Scientist: The target is the sulfurtransferase TusD homolog from Haemophilus influenzae. Its site combines hydrophobic helix and strand surfaces with several charged residues, and the binder is an antibody Fv.

Target: MRYVIAVKSPIYGKQGAFLAYQFAESLIKKEHEISQIFFFQDGVSNGNALVYPANDEVNLQKHWQMFSITYNVPLHLCVAASQRRGVVDNLTTPTTAHYNLAEGFTIAGLGEFIAASLNADRVITL

Starting design: VH: QVQLVQSGAEVKKPGASVKVSCKGSGYTFTDHNLHWVRQAPGQRLEWIGEIYIDFGLGKYNQKFKGRVTLTVDISASTAYMELSSLRSEDTAVYYCAREGDPLSMLAYFDIWGQGTLVTVSS VL: DVVMTQSPLSLPVTPGEPASISCRSSQSLLTPNGLNYLNWYLQKPGQSPQLLIYGASNRASGVPDRFSGSGSGTDFTLKISRVEAEDVGVYYCMQTIQTPYTFGQGTKVEIK

The two are predicted to dock like this:
């Protein structure tokens, strides 16, 4: 089946984003297809290069990056949620001299997510 | 206690529209997709569509395309189904139903609303 | 659309005795991942449907052990090991392998 996964949980301090990653891995192992991972609300922290794990936490951002490269799954951050939470690139906020978008993530509009969701068999939010 | 509570029975004339509400309580409303199902008198259950709550995005049974609209008000923990251009064959009990655990990789309806009778008569 | 066919459509039972309901789909509900996209619901008189079994064989929370589901692919069975008076109503199977999701005709279980 074709999936779209939407992640609203922050990268660290709660389990939701880690569970979303484990679910994405399980889908691939079960021969499902993932069109994209869409991060929104607090989930945009998954793409913030300036957020680091505690000593007892896994580097989940690195796991997302490796997952995306290995399985060719896009990692998209919601534009509005990124702007509201201070996740910036040099394309969507050209007035800033600094950006903190992690490599392998893209800030994207809602349109691509809606199109992927309409073509998916299931849309799961975590 | 997890529950879905629907709006009351409605009587409509052919050509009118009806909007049924479904309020979720006892759980995080945005953690589960919602579905709509109807049952005409003496007939089997019929799936109308689903809504992805966080995005207000509806997907529909093609049988109802163009006549049904699914929406949500997240702040009120309430979903809505609007059915337009009503016909006598739209007389049915309309249910909202919560999709169960997404991590199961299965789609099933673990909690149902009490149902809303919509009667369409001239 | 996937057509779901139940048998029997009417099932009179004596309390304390077993009951068995068959559900057949027009195409396989089994995916390569080993999941069967088949659910069972009970609609008691005057009530909304309630989930009994999901994924062909998984009992929903709060459902008594006398209910069990089995089968794979196109043929599925719901069994009630010992029917009780509260088990009367209409039983529906439902497929979720593809949209539109579709239900069987229902099997009316009643005390004879």
């Amino acid at each position: 089946m074709r999936y779209v996964i939407a992640v609203k949980s922050p990268i660290y301090g709660k389990q939701g984003a880690f569970l979303a990653y484990q679910f994405a891995e399980s889908l691939i192992k079960k021969e499902h297809e993932i069109s994209q991972i869409f991060f929104f609300q607090d989930g945009v922290s998954n793409g913030n290069a300036l957020v680091y794990p505690a000593n007892d936490e896994v580097n989940l951002q690195k796991h997302w990056q490796m997952f995306s490269i290995t399985y060719n799954v896009p990692l998209h951050l919601c534009v509005a949620a990124s702007q509201r939470r201070g996740v910036v690139d040099n394309l969507t906020t050209p007035t800033t001299a600094h950006y903190n978008l992690a490599e392998g993530f893209t800030i994207a509009g809602l349109g691509e997510f809606i199109a992927a969701s309409l073509n998916a068999d299931r849309v799961i939010t975590l | 206690q997890v529950q879905l509570v629907q709006s009351g029975a409605e009587v409509k004339k052919p050509g009118a529209s009806v909007k049924v509400s479904c309020k979720g309580s006892g759980y995080t409303f945005t953690d589960h997709n919602l579905h709509w199902v109807r049952q005409a008198p003496g007939q089997r259950l019929e799936w109308i569509g689903e809504i992805y709550i966080d995005f207000g995005l509806g997907k529909y049974n093609q049988k109802f395309k163009g006549r049904v609209t699914l929406t949500v008000d997240i702040s009120a923990s309430t979903a809505y189904m609007e059915l337009s251009s009503l016909r006598s064959e739209d007389t049915a009990v309309y249910y909202c139903a919560r999709e169960g655990d997404p991590l199961s990789m299965l789609a099933y309806f673990d909690i149902w609303g009490q149902g809303t009778l919509v009667t369409v008569s001239s | 659309d996937v057509v779901m066919t139940q048998s029997p459509l009417s099932l009179p039972v004596t309390p304390g005795e077993p009951a068995s309901i068959s559900c057949r789909s027009s195409q396989s509900l089994l995916t390569p991942n080993g999941l069967n996209y088949l659910n069972w619901y009970l609609q008691k008189p005057g009530q909304s449907p309630q989930l009994l079994i999901y994924g062909a064989s998984n009992r929903a929370s709060g459902v008594p052990d006398r209910f069990s589901g089995s089968g794979s692919g196109t043929d599925f069975t719901l069994k009630i090991s010992r029917v009780e008076a509260e088990d009367v109503g209409v039983y529906y199977c439902m497929q979720t392998i593809q949209t539109p999701y579709t239900f069987g005709q229902g099997t009316k279980v009643e005390i004879k």

Colleague: The structures are modelled, so every binding effect is a prediction rather than a measurement. Numbering is sequential along each chain. VH and VL mark binder residues, and "the template" is the best design so far.

Scientist: The first trial pairs VH Pro102→Val with VH Leu103→Met. The proline rests on target Ile124, the leucine on target Phe23 and Leu126. Is the predicted binding stronger or weaker?

Colleague: Neither, so the template stays. Valine keeps target Ile124, while methionine keeps only Phe23. These hydrophobic replacements seem tolerated together.

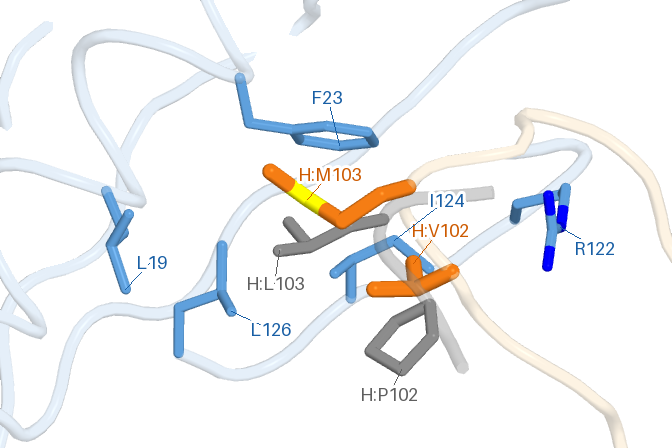
VH Pro102→Val and Leu103→Met near target Phe23, Ile124 and Leu126, with old side chains gray, new ones orange and target residues blue. Throughout, dashed lines are the polar contacts of just the one model drawn; the text follows the consensus of the predictions, so the two can differ.

Scientist: VH Phe55 nestles among target Ala6, Phe38, Phe40, Leu110 and Phe113. Is modelled binding worse or better with VH Phe55→Val?

Colleague: Far worse. No reliable bound arrangement emerges, but valine is probably too small to fill that hydrophobic pocket.

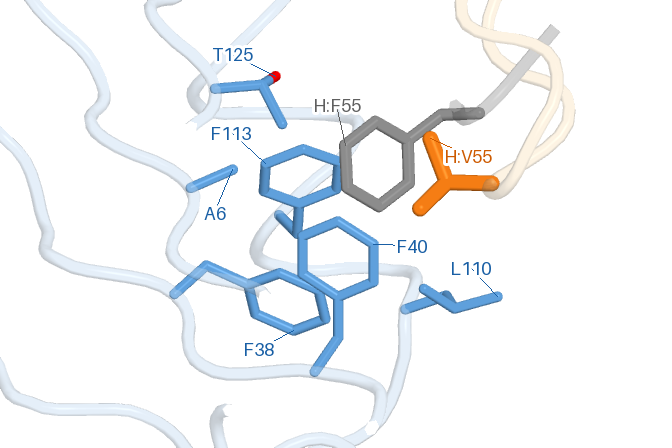
VH Phe55→Val amid target Ala6, Phe38, Phe40, Leu110 and Phe113.

Scientist: Next come VH Leu103→Met and Met105→Glu. The leucine touches target Phe23 and Leu126. VH Met105 lies against target Phe23, Ser26, Leu27 and Lys30, its backbone hydrogen-bonding to Arg122. Does the pair help or hurt?

Colleague: It hurts predicted binding badly, and the binder cannot be placed with confidence. Since VH Met103 is tolerated in the first trial, I suspect the cost of putting glutamate's charge against a largely hydrophobic helix face.

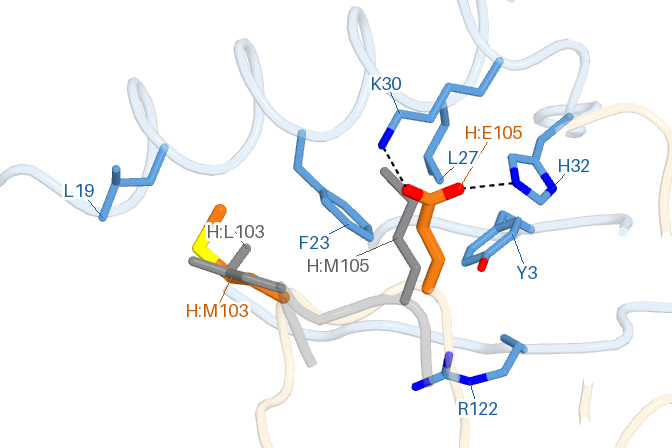
VH Leu103→Met and Met105→Glu near target Phe23, Leu27, Lys30 and Arg122.

Scientist: VH Tyr52 sits on target Val123. True or false: VH Tyr52→Leu changes predicted binding very little.

Colleague: False; it improves greatly, and this becomes the template. Leucine still touches target Val123, while VH Leu57 gains target Ile114 and VH Lys59 gains target Leu118. A smaller side chain may let the loop settle closer.

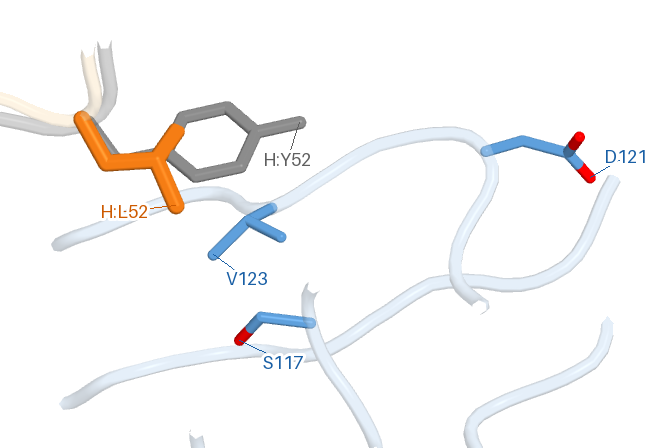
VH Tyr52→Leu beside target Ser117, Asp121 and Val123.

Scientist: Now VH Lys59→Thr with VH Met105→Leu. The lysine touches target Leu118 and hydrogen-bonds to the backbone of Ser117 and Ala120; the methionine covers the target helix from Phe23 to Lys30. Is this expected to bind better?

Colleague: No, far worse. The binder shifts, threonine only grazes target Ser117, and leucine meets target Phe23 and Leu126. Both replacements may lack the necessary reach, though their effects cannot be separated.

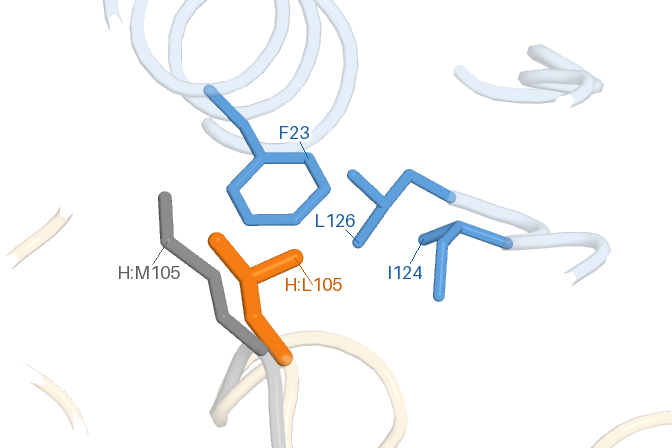
VH Met105→Leu near target Phe23, Ile124 and Leu126, with the old binder overlaid on the new pose.

Scientist: Take VH Pro102→Met with VH Leu103→Lys, where proline touches target Ile124 and leucine target Phe23 and Leu126. Is computed binding preserved, improved or reduced?

Colleague: Sharply reduced. Methionine spans target Phe23, Ile124 and Leu126, but lysine finds no lasting partner. Its charge probably suits this oily patch poorly, although either swap could contribute.

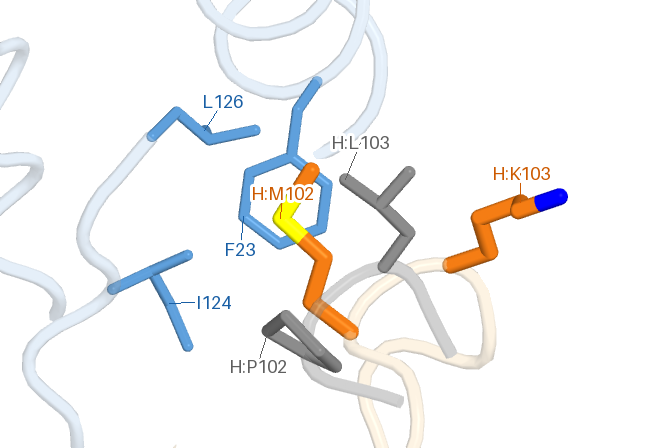
VH Pro102→Met and Leu103→Lys near target Phe23, Ile124 and Leu126.

Scientist: What about VH Phe55→Val with VH Leu103→Phe? The original ring occupies the pocket around target Phe38, and the leucine touches target Phe23 and Leu126. A stronger predicted binder than the template, or a weaker one?

Colleague: A weaker one. The new phenylalanine adds target Leu19, but valine keeps only target Phe40 and Phe113. Extra packing elsewhere apparently cannot make up for an underfilled pocket.

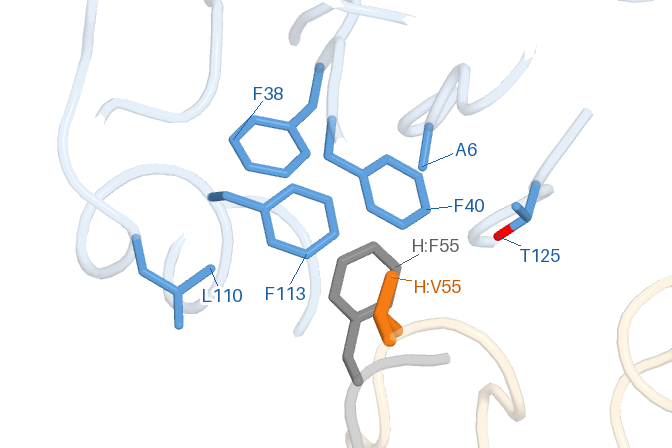
VH Phe55→Val amid target Ala6, Phe38, Phe40 and Phe113.

Scientist: VH Met105→Gly changes the residue lying along target Phe23, Ser26, Leu27 and Lys30. Is modelled binding worse or better?

Colleague: Worse. Glycine merely brushes target Phe23 and Arg122. The likely cost is lost packing against the helix, perhaps with a floppier loop.

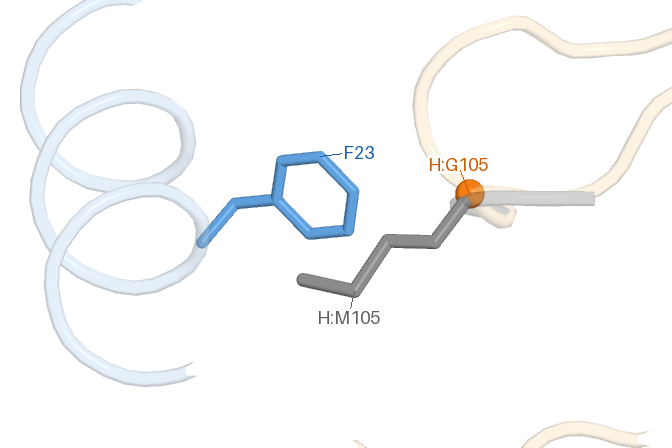
VH Met105→Gly near target Phe23, with the old binder overlaid on the new pose.

Scientist: VL Asn33 leans on target Lys30 and hydrogen-bonds to target His32. Does VL Asn33→Asp help or hurt?

Colleague: It helps predicted binding and joins the template. Aspartate stays against target Lys30, though without the hydrogen bond to His32. Attraction to the lysine's positive charge is a plausible reason, even with no salt bridge modelled.

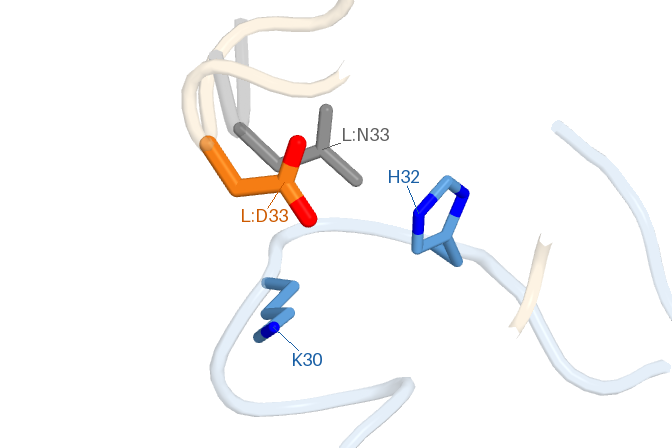
VL Asn33→Asp beside target Lys30 and His32.

Scientist: VL Thr99 has no persistent contact with the target. True or false: VL Thr99→Met changes computed binding very little.

Colleague: True, so the template stands. Methionine just skims target Asp121, probably too lightly to matter.

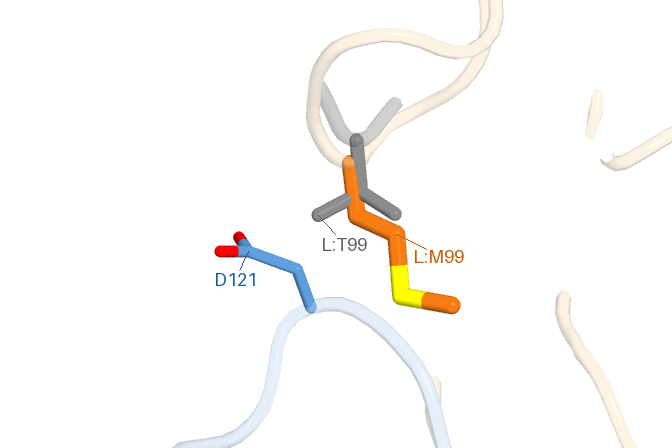
VL Thr99→Met near target Asp121.

Scientist: Now combine VL Thr99→Met with VL Pro32→Ser. The threonine lacks a partner, while the proline rests on target Glu31. Is the pair expected to bind better?

Colleague: No, about the same. Serine keeps target Glu31 and hydrogen-bonds to the backbone of Lys30, and methionine again skims target Asp121. VH Thr30 and Asp31 lose their bonds to target Lys8.

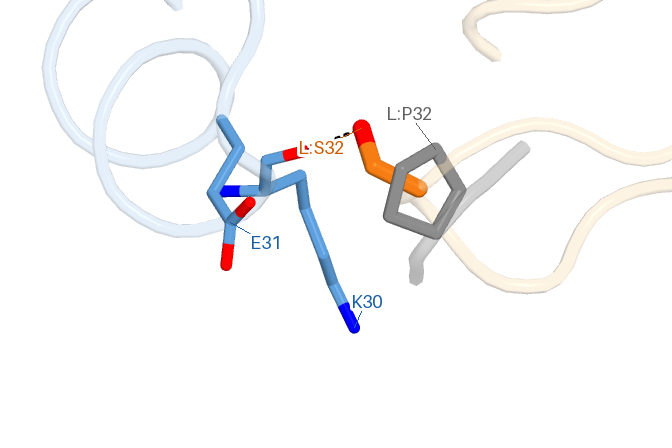
VL Pro32→Ser beside target Lys30 and Glu31.

Scientist: And VL Pro32→Ser alone, at that contact with target Glu31? Is predicted binding preserved, improved or reduced?

Colleague: Preserved, and the template keeps proline. The same hydrogen bond forms, but it may only repay the cost of displacing water or losing proline's rigidity.

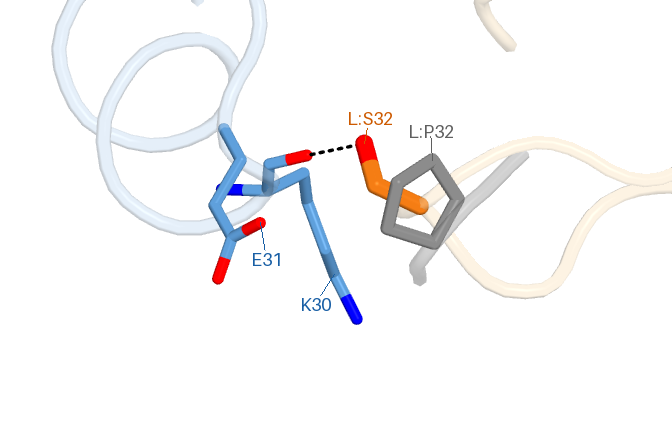
VL Pro32→Ser with target Lys30 and Glu31.

Scientist: Next are VH Leu52→Ile and VL Thr31→Leu. The old leucine sits on target Val123, and the threonine hardly reaches target His32. Is the modelled binder stronger or weaker?

Colleague: Slightly stronger, and both swaps enter the template. Isoleucine keeps target Val123, and VL Leu31 meets target Met1. VH Leu103 gains target Leu19, while VH Pro102 trades target Ile124 for Leu126. Better hydrophobic fit may explain it, but neither swap can take sole credit.

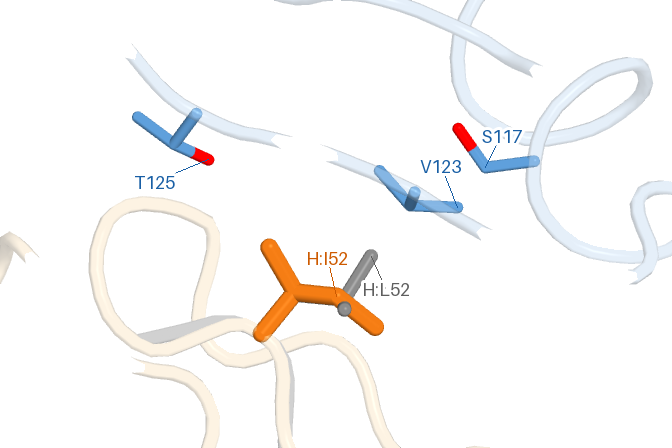
VH Leu52→Ile beside target Ser117, Val123 and Thr125.

Scientist: VH Leu106 makes only glancing contact with target Arg122. Is predicted binding worse or better with VH Leu106→Trp?

Colleague: Neither, so leucine stays. Tryptophan's contact is just as faint, suggesting that the added bulk finds little to hold.

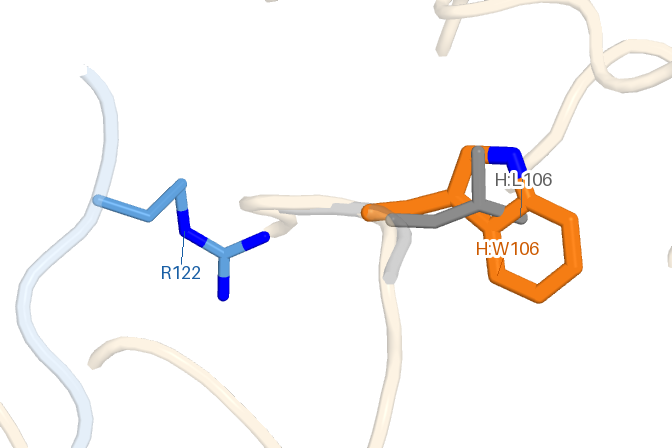
VH Leu106→Trp near target Arg122.

Scientist: In this template, VL Asp33 lies against target Lys30 and His32 and hydrogen-bonds to the histidine. Does VL Asp33→Gln help or hurt?

Colleague: It hurts greatly in the prediction. Glutamine keeps target Lys30 but loses His32. It is neutral like the original asparagine and also longer, so both charge and fit may matter.

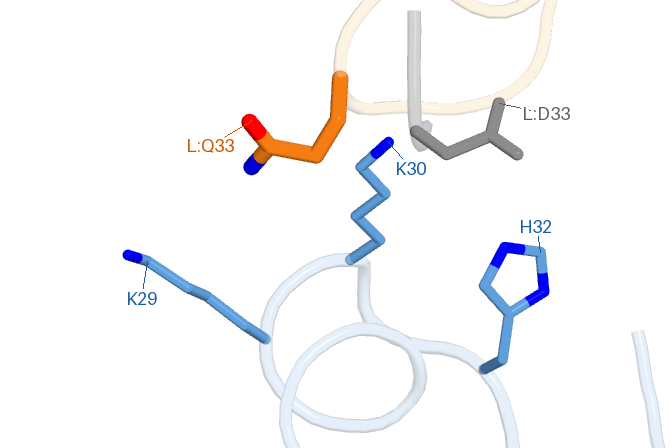
VL Asp33→Gln near target Lys29, Lys30 and His32.

Scientist: Which design comes out best overall?

Colleague: The one carrying VH Tyr52→Ile, VL Thr31→Leu and VL Asn33→Asp. It is predicted to bind far better than the start, with a confidently modelled interface.

Final design: VH: QVQLVQSGAEVKKPGASVKVSCKGSGYTFTDHNLHWVRQAPGQRLEWIGEIIIDFGLGKYNQKFKGRVTLTVDISASTAYMELSSLRSEDTAVYYCAREGDPLSMLAYFDIWGQGTLVTVSS VL: DVVMTQSPLSLPVTPGEPASISCRSSQSLLLPDGLNYLNWYLQKPGQSPQLLIYGASNRASGVPDRFSGSGSGTDFTLKISRVEAEDVGVYYCMQTIQTPYTFGQGTKVEIK

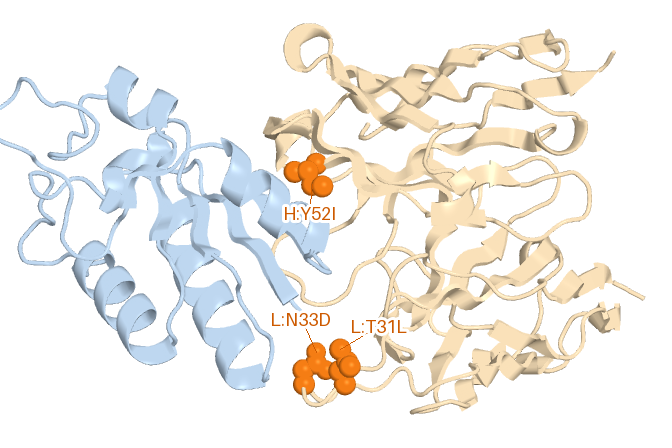
The whole final complex, with the target pale blue, the binder pale orange and side chains that differ from the start as orange spheres.

Scientist: So what does this target want from a binder?

Colleague: The predictions favor a well-fitted hydrophobic center. That means an aromatic ring at VH 55 for the pocket around target Phe38, a long, flexible methionine at VH 105 along the helix bearing target Phe23, and nonpolar residues at VH 102 and 103. Over target Val123, VH 52 does better with leucine or isoleucine than with tyrosine.

Around that center, they favor a short, acidic side chain at VL 33 beside target Lys30, and possibly leucine at VL 31 against target Met1. The best design also retains VH Lys59's hydrogen bonds to the target backbone, along with salt bridges from VH Asp31 and Asp54 to target Lys8 and from VH Glu99 to target Arg122, though no trial isolates their value.

The swaps at VL 32, VL 99 and VH 106 offer little. The predictions argue against shrinking VH Phe55 or Met105, against glutamine at VL 33 and, less certainly because those swaps come in pairs, against a charge at VH 103 or 105.